Interviewer: How does a binder grip a surface that mixes exposed aromatic rings, small polar side chains and many charges? That is the problem posed by this NADAR domain-containing protein from Meloidogyne.

The target sequence: MNVIPFYSSTKTHFQLSNFHPCEIFINNYKYSSSEHYYQQRKAATLGASQELIDSIPKYTCALAKYSAKKLEKEATIDQLEEWQKIKIEVMKRALFSKFSQNTNLLSILMETGDAILVEASPSDNFWGAGTYEATILREKRWPGANVMGKLLSNLRSECRFPFYHTKPSEPTVFLIFFVRFSCSFHPNI

The starting design, an 86-residue minibinder: MKFKSAEELVKYYKEHGPEATLKVLKANGVNYKIKDGRGKISDEELEKSVKSGKIADDVADYVYLLFRDDEDSDSSSEAALRRRRK

Folding the sequences together gives this model.
Amino acid sequence: MNVIPFYSSTKTHFQLSNFHPCEIFINNYKYSSSEHYYQQRKAATLGASQELIDSIPKYTCALAKYSAKKLEKEATIDQLEEWQKIKIEVMKRALFSKFSQNTNLLSILMETGDAILVEASPSDNFWGAGTYEATILREKRWPGANVMGKLLSNLRSECRFPFYHTKPSEPTVFLIFFVRFSCSFHPNI
Amino acid sequence: MKFKSAEELVKYYKEHGPEATLKVLKANGVNYKIKDGRGKISDEELEKSVKSGKIADDVADYVYLLFRDDEDSDSSSEAALRRRRK
Repeated sequence: MNVIPFYSSTKTHFQLSNFHPCEIFINNYKYSSSEHYYQQRKAATLGASQELIDSIPKYTCALAKYSAKKLEKEATIDQLEEWQKIKIEVMKRALFSKFSQNTNLLSILMETGDAILVEASPSDNFWGAGTYEATILREKRWPGANVMGKLLSNLRSECRFPFYHTKPSEPTVFLIFFVRFSCSFHPNI
Repeated sequence: MKFKSAEELVKYYKEHGPEATLKVLKANGVNYKIKDGRGKISDEELEKSVKSGKIADDVADYVYLLFRDDEDSDSSSEAALRRRRK
């Protein structure tokens, strides 16, 4: 079975990482990556000041992530629970926007074929594999849930079989498909 | 030496390995710790290093990806919620 780990900028497929720089517009706000949007929404959910929320898109990805992480300590149980309810849909919105608005990146995703996509994040057992790239490639299994890889695989699959028979131009077909996909994103941010 | 771009950092890492790359970062004032035989840079140290100019903004995310401290990285907040419920 072909397994494609993604995470590190030193390897192929870094374009699948949330840290990969790309221009994304969501609700008329500009983000420099899918990571910036995700971390801004996380920070907002965990009670960030408006000043911090507005600043996060201007940070590096790492600082955006750390800024939202710092809020976990003082967040209420209700805020943490709300984040659990929405975090997957927030990530889906980020990924949908990234790949629908950057056709070069969508091509790279589609070129992965039927490979199993694995986020090689050794410390993230929900989004990532919870182990290192070398272990993933050697053992072809991982302890983490790899929800990130699953979301990317689902997006790849939905783009492969949209309204293909109605294809006049690439943007038209992708827009119709992504509107259906994005209908599961009820939040307005 | 100071890494001026993400490409320079990645090329250096591929040619010389993680220990040599960390030595360059340390020479520029970026601290790290050894955990399980691997050099790690905490989120706090990275933030401080970026804000003080010891790491260029467009290099910072690649340093993070190569050397992040595993204890700092859970974006799902599942662990934080578990700790609060205890």

Designer: It must cover the greasy patches while giving polar groups suitable partners. All structures and binding changes here are computed, not measured.

Interviewer: The first candidate combines Arg38 to Lys, Asp43 to Phe, Tyr62 to Thr and Asp74 to Phe. What do the original residues touch?

Designer: Arg38 lies against the target's Tyr132, Asp43 against its Tyr66, and Tyr62 against its Ser9 and Phe14; Asp74 sits near its similarly charged Asp124. Predicted binding is much weaker. No reliable pose emerges, and no single mutation can be blamed.

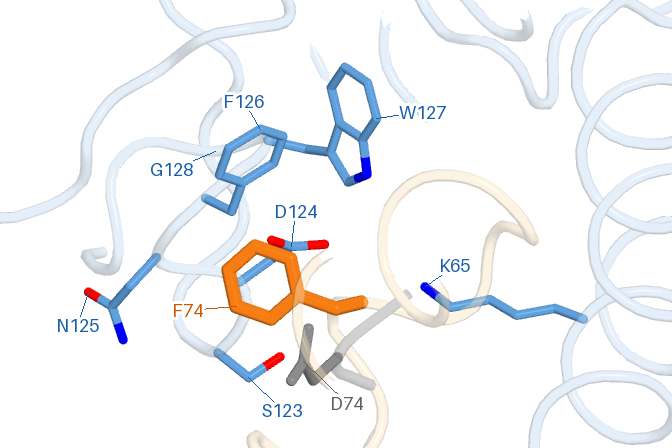
Asp74 to Phe, overlaid on the earlier pose near target Asp124 and Asn125, with the old side chain gray, the new orange and target residues blue. Throughout, dashed lines are the polar contacts of just the one model drawn; only those that persist from model to model count as bonds in the text.

Interviewer: What about Glu47 to Tyr, in the binder's third helix?

Designer: Glu47 rests on target Leu63 and Tyr66 and forms a salt bridge with Lys70. The mutation is predicted to diminish binding sharply. Tyrosine keeps only the Leu63 contact, suggesting that a ring cannot replace a flexible chain ending in a negative charge.

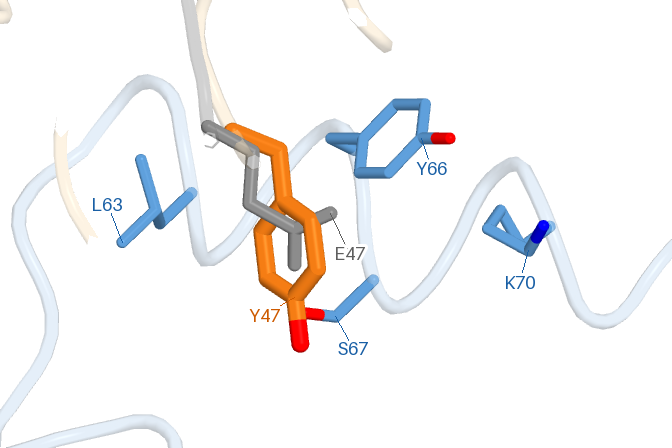
Glu47 to Tyr, with target Leu63, Tyr66 and Lys70.

Interviewer: And Asp74 to Phe alone?

Designer: This loop aspartate could repel target Asp124. With phenylalanine, predicted binding is greatly reduced. The pose is uncertain, so contacts offer no explanation; perhaps the loop needs a small, polar residue.

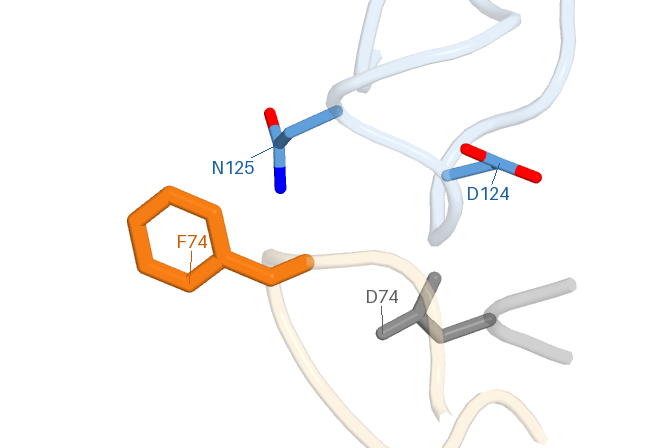
Asp74 to Phe, overlaid on the earlier pose beside target Asp124 and Asn125.

Interviewer: Suppose Glu44 to Lys, Glu47 to Asn, Tyr64 to Glu and Leu81 to Val come together.

Designer: Glu44 grazes target Tyr66, and Glu47 pairs with its Lys70. Tyr64 covers the target's Phe19, Ala62 and Lys65, while Leu81 meets its Leu80, Glu81 and Gln84. Predicted binding is far weaker, with no dependable pose. Removing a salt bridge and hydrophobic surface together may be too much.

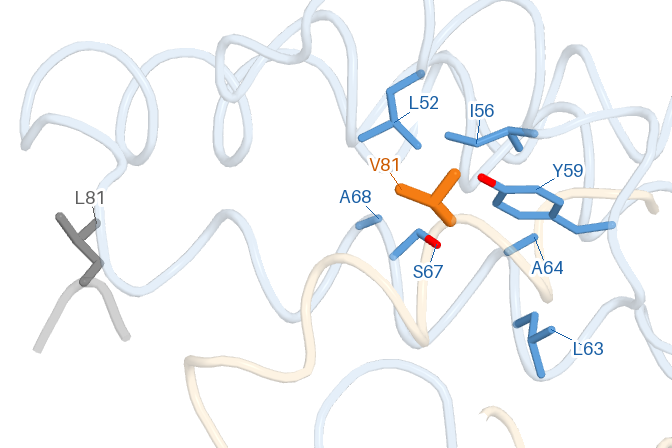
Leu81 to Val, overlaid on the earlier pose, with target Tyr59, Leu63 and Ser67.

Interviewer: How does Arg38 to Asp fare?

Designer: Arg38 reaches from a binder strand to target Tyr132. Reversing its charge is predicted to diminish binding greatly. Aspartate finds no lasting partner and the binder shifts, probably because a short acid cannot lie along the ring as arginine does.

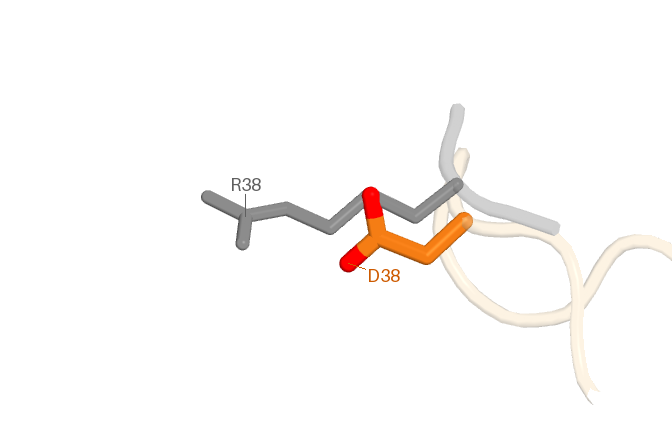
Arg38 to Asp, with the old binder overlaid on the new pose and no target residue near enough to draw.

Interviewer: What happens with Leu81 to Phe?

Designer: Leu81, in the binder's last helix, nestles against target Leu80, Glu81 and Gln84. Predicted binding is much reduced. Without a trustworthy pose I can only infer that the rigid ring fits poorly there.

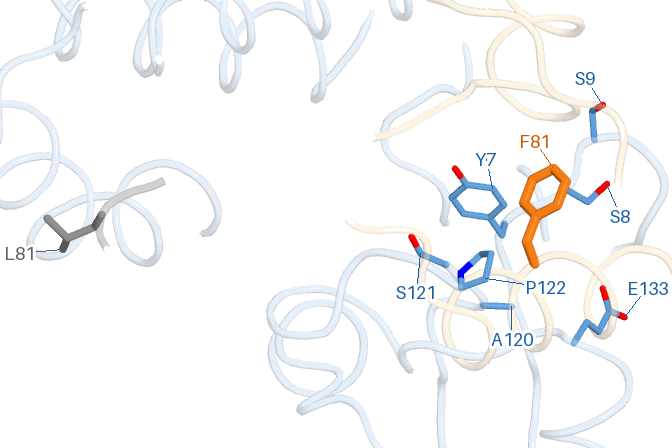
Leu81 to Phe, overlaid on the earlier pose, with target Tyr7, Ser8 and Pro122.

Interviewer: And Tyr64 to Arg, in the fourth helix?

Designer: Besides covering target Phe19 and Ala62, Tyr64 hydrogen-bonds to Lys65. Here predicted binding is far weaker, and the binder's placement is unresolved. Both charged replacements have now appeared in poor candidates, which suggests that the uncharged ring matters.

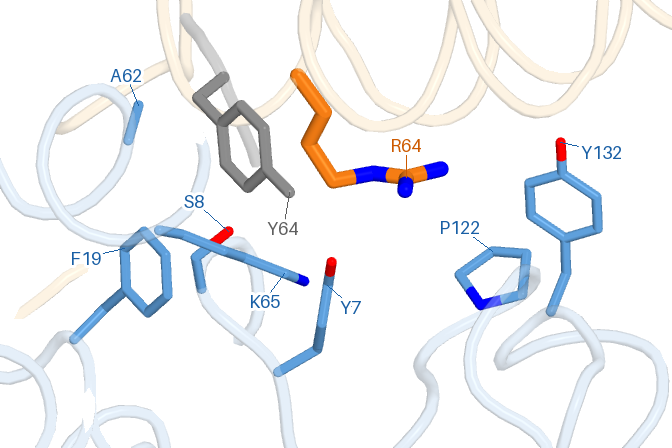
Tyr64 to Arg, with target Phe19, Ala62 and Lys65.

Interviewer: What about Tyr62 to Glu, on the same helix?

Designer: Tyr62 leans on target Ser9 and Phe14. Predicted binding is improved, making this the current lead. Glutamate hydrogen-bonds to target Ser8 and Ser9, including the Ser9 backbone, so it likely suits this hydroxyl-rich loop better. Elsewhere, the binder's Lys40 gains a hydrogen bond to target Tyr132.

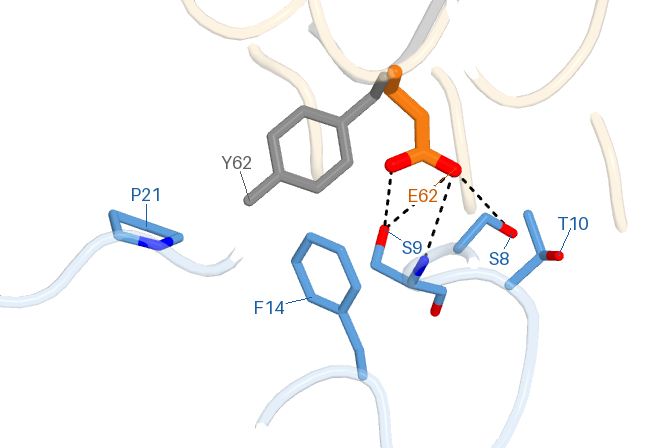
Tyr62 to Glu, with target Ser8, Ser9 and Phe14.

Interviewer: On that lead, what does Lys14 to Arg do?

Designer: Lys14, in the first helix, touches target Thr10. Predicted binding is essentially unchanged, so the current lead stays. Arginine adds hydrogen bonds to the backbone of target Ser9 and Thr10, but these may merely replace bonds to water.

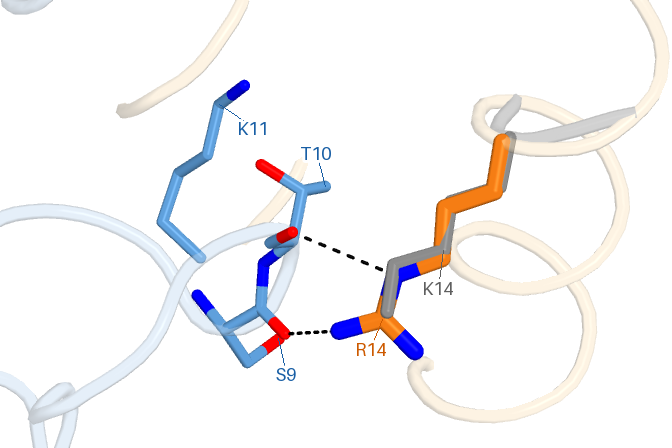
Lys14 to Arg, with target Ser9, Thr10 and Lys11.

Interviewer: And the binder's Val10 to Thr?

Designer: Val10 sits against target Ser9 and Thr10. Predicted binding is about the same, and valine stays. The similarly shaped threonine keeps the Thr10 contact and hydrogen-bonds to Ser9, perhaps offset by binder Lys40 losing its bond to target Tyr132.

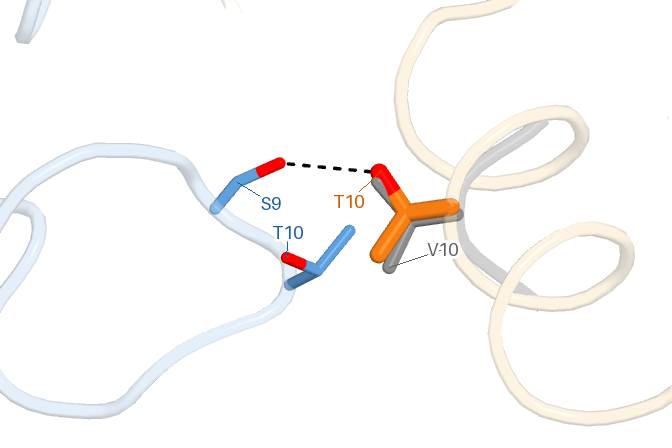
Val10 to Thr, with target Ser9 and Thr10.

Interviewer: How about Asp72 to Glu?

Designer: In the current lead, this loop residue only brushes target Lys65. The mutation leaves predicted binding practically unchanged and is not kept. Glutamate just skims target Ser123, so neither acid seems to contribute much.

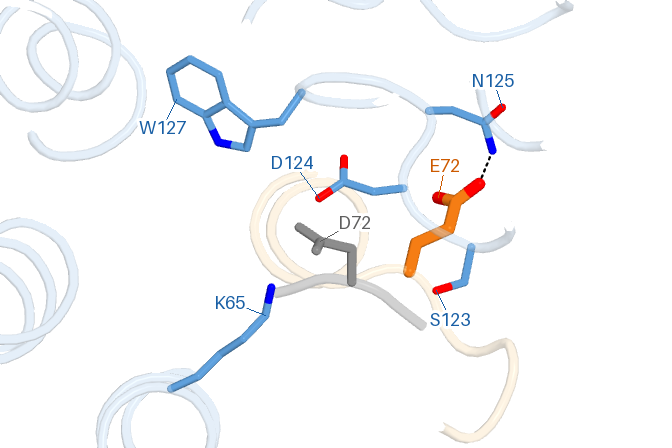
Asp72 to Glu, with target Lys65 and Ser123.

Interviewer: Take Lys14 to Arg, Glu62 to Gln, Ser75 to Asp and Arg84 to Lys together.

Designer: Lys14 touches target Thr10, Glu62 bonds to its Ser8 and Ser9, and Ser75 hardly reaches its loop around Phe126. Arg84 bonds to the target's Ala75 backbone and lies against Ile77 and Leu80. The combination is predicted to boost binding and becomes the current lead.

Asp75 forms a salt bridge with target Lys87 and contacts Phe126. Lys84 adds a bond to the target's Lys73 backbone, Gln62 still holds Ser9, and Arg14 repeats its backbone bonds. The salt bridge may help, but credit cannot be divided, and Arg14 alone made no clear difference.

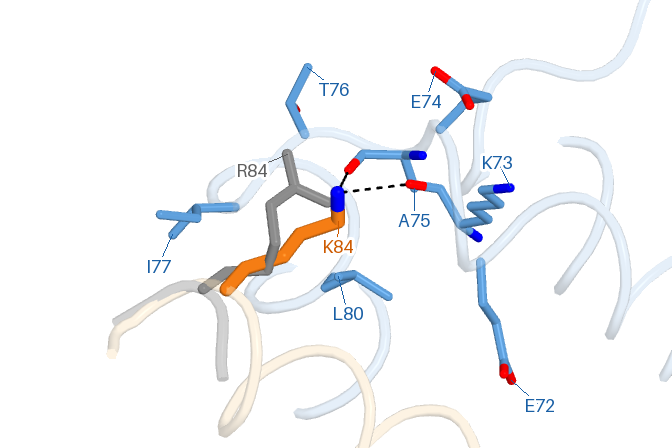
Arg84 to Lys, with target Lys73, Ala75, Ile77 and Leu80.

Interviewer: What does Leu65 to Asn do to this lead?

Designer: Leu65, in the fourth helix, sits among target Tyr7, Ser8, Phe14 and Phe19. Predicted binding is drastically reduced. The binder moves, leaving asparagine only glancing off target Ser123. That aromatic cluster apparently needs a hydrophobic partner.

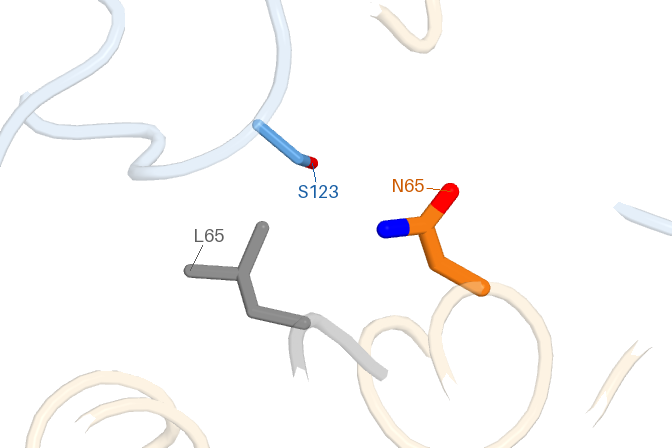
Leu65 to Asn, with the old binder overlaid on the new pose and target Ser123 shown.

Interviewer: And Gln62 to Ile?

Designer: Gln62 hydrogen-bonds to the side chain and backbone of target Ser9. With isoleucine, predicted binding is much weaker. It scarcely meets Ser9, and binder Arg14 loses its bond there too. Unlike glutamate, glutamine or even tyrosine, its side chain cannot hydrogen-bond, which plausibly explains the drop.

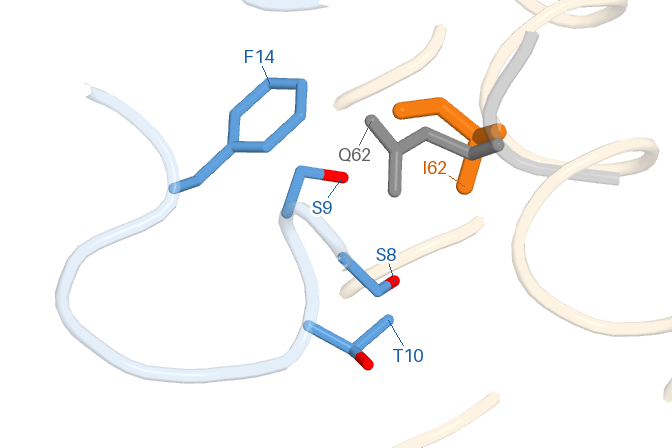
Gln62 to Ile, with target Ser8, Ser9 and Phe14.

Interviewer: What about Lys40 to Ala, Glu44 to Asp, Arg68 to Ile and Arg85 to Asn?

Designer: Lys40 bonds to target Tyr132, and Glu44 grazes its Tyr66. Arg68 bonds to the target's Ser121 and Ser123, though close to its positive Lys65, and Arg85 pairs with its Glu81. Together the mutations are predicted to diminish binding. Ala40 and Ile68 hold no stable contact, while Asp44 and Asn85 make only marginal ones. The lost polar bonds probably outweigh any relief from repulsion.

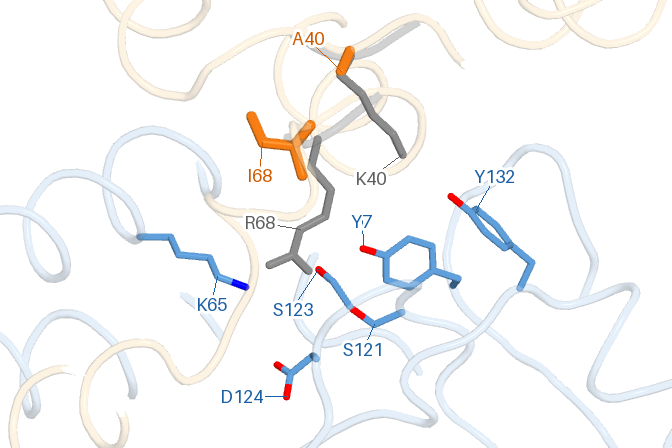
Arg68 to Ile and Lys40 to Ala, with target Lys65, Ser121, Ser123 and Tyr132.

Interviewer: Which design comes out best?

Designer: The lead carrying Arg14, Gln62, Asp75 and Lys84. Its predicted binding is far stronger than the starting design's, with a confidently modelled interface.

Its sequence: MKFKSAEELVKYYREHGPEATLKVLKANGVNYKIKDGRGKISDEELEKSVKSGKIADDVADQVYLLFRDDEDSDDSSEAALRRKRK

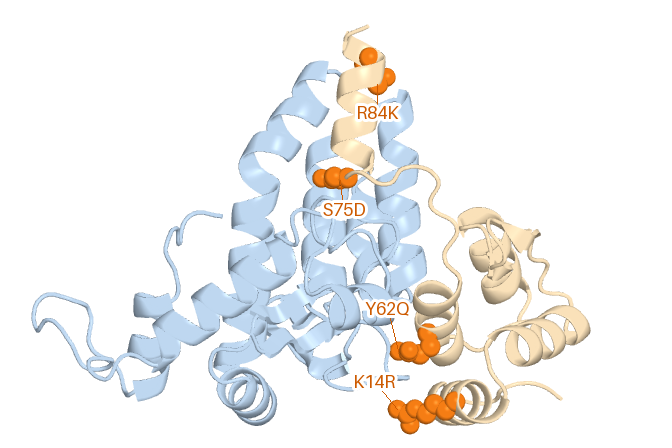
The final complex, target pale blue and binder pale orange, with side chains that differ from the start as orange spheres.

Interviewer: So what does this target want from a binder?

Designer: The predictions favor Tyr64 and Leu65 over the target's aromatic patch around Phe19, Leu81 against its Leu80, and a hydrogen-bonding glutamine or glutamate at binder position 62, facing Ser9. Around these, they favor Glu47 paired with target Lys70 and Arg38 along Tyr132. Asp75, Arg68, Lys40 and Arg85 also have suitable polar partners, though their evidence comes from combined mutations. Binder positions 10, 14 and 72 tolerate conservative swaps. The predictions argue against added rings at 47, 74 or 81, an acid at 38, charge at 64, a polar residue at 65 and a purely hydrophobic one at 62.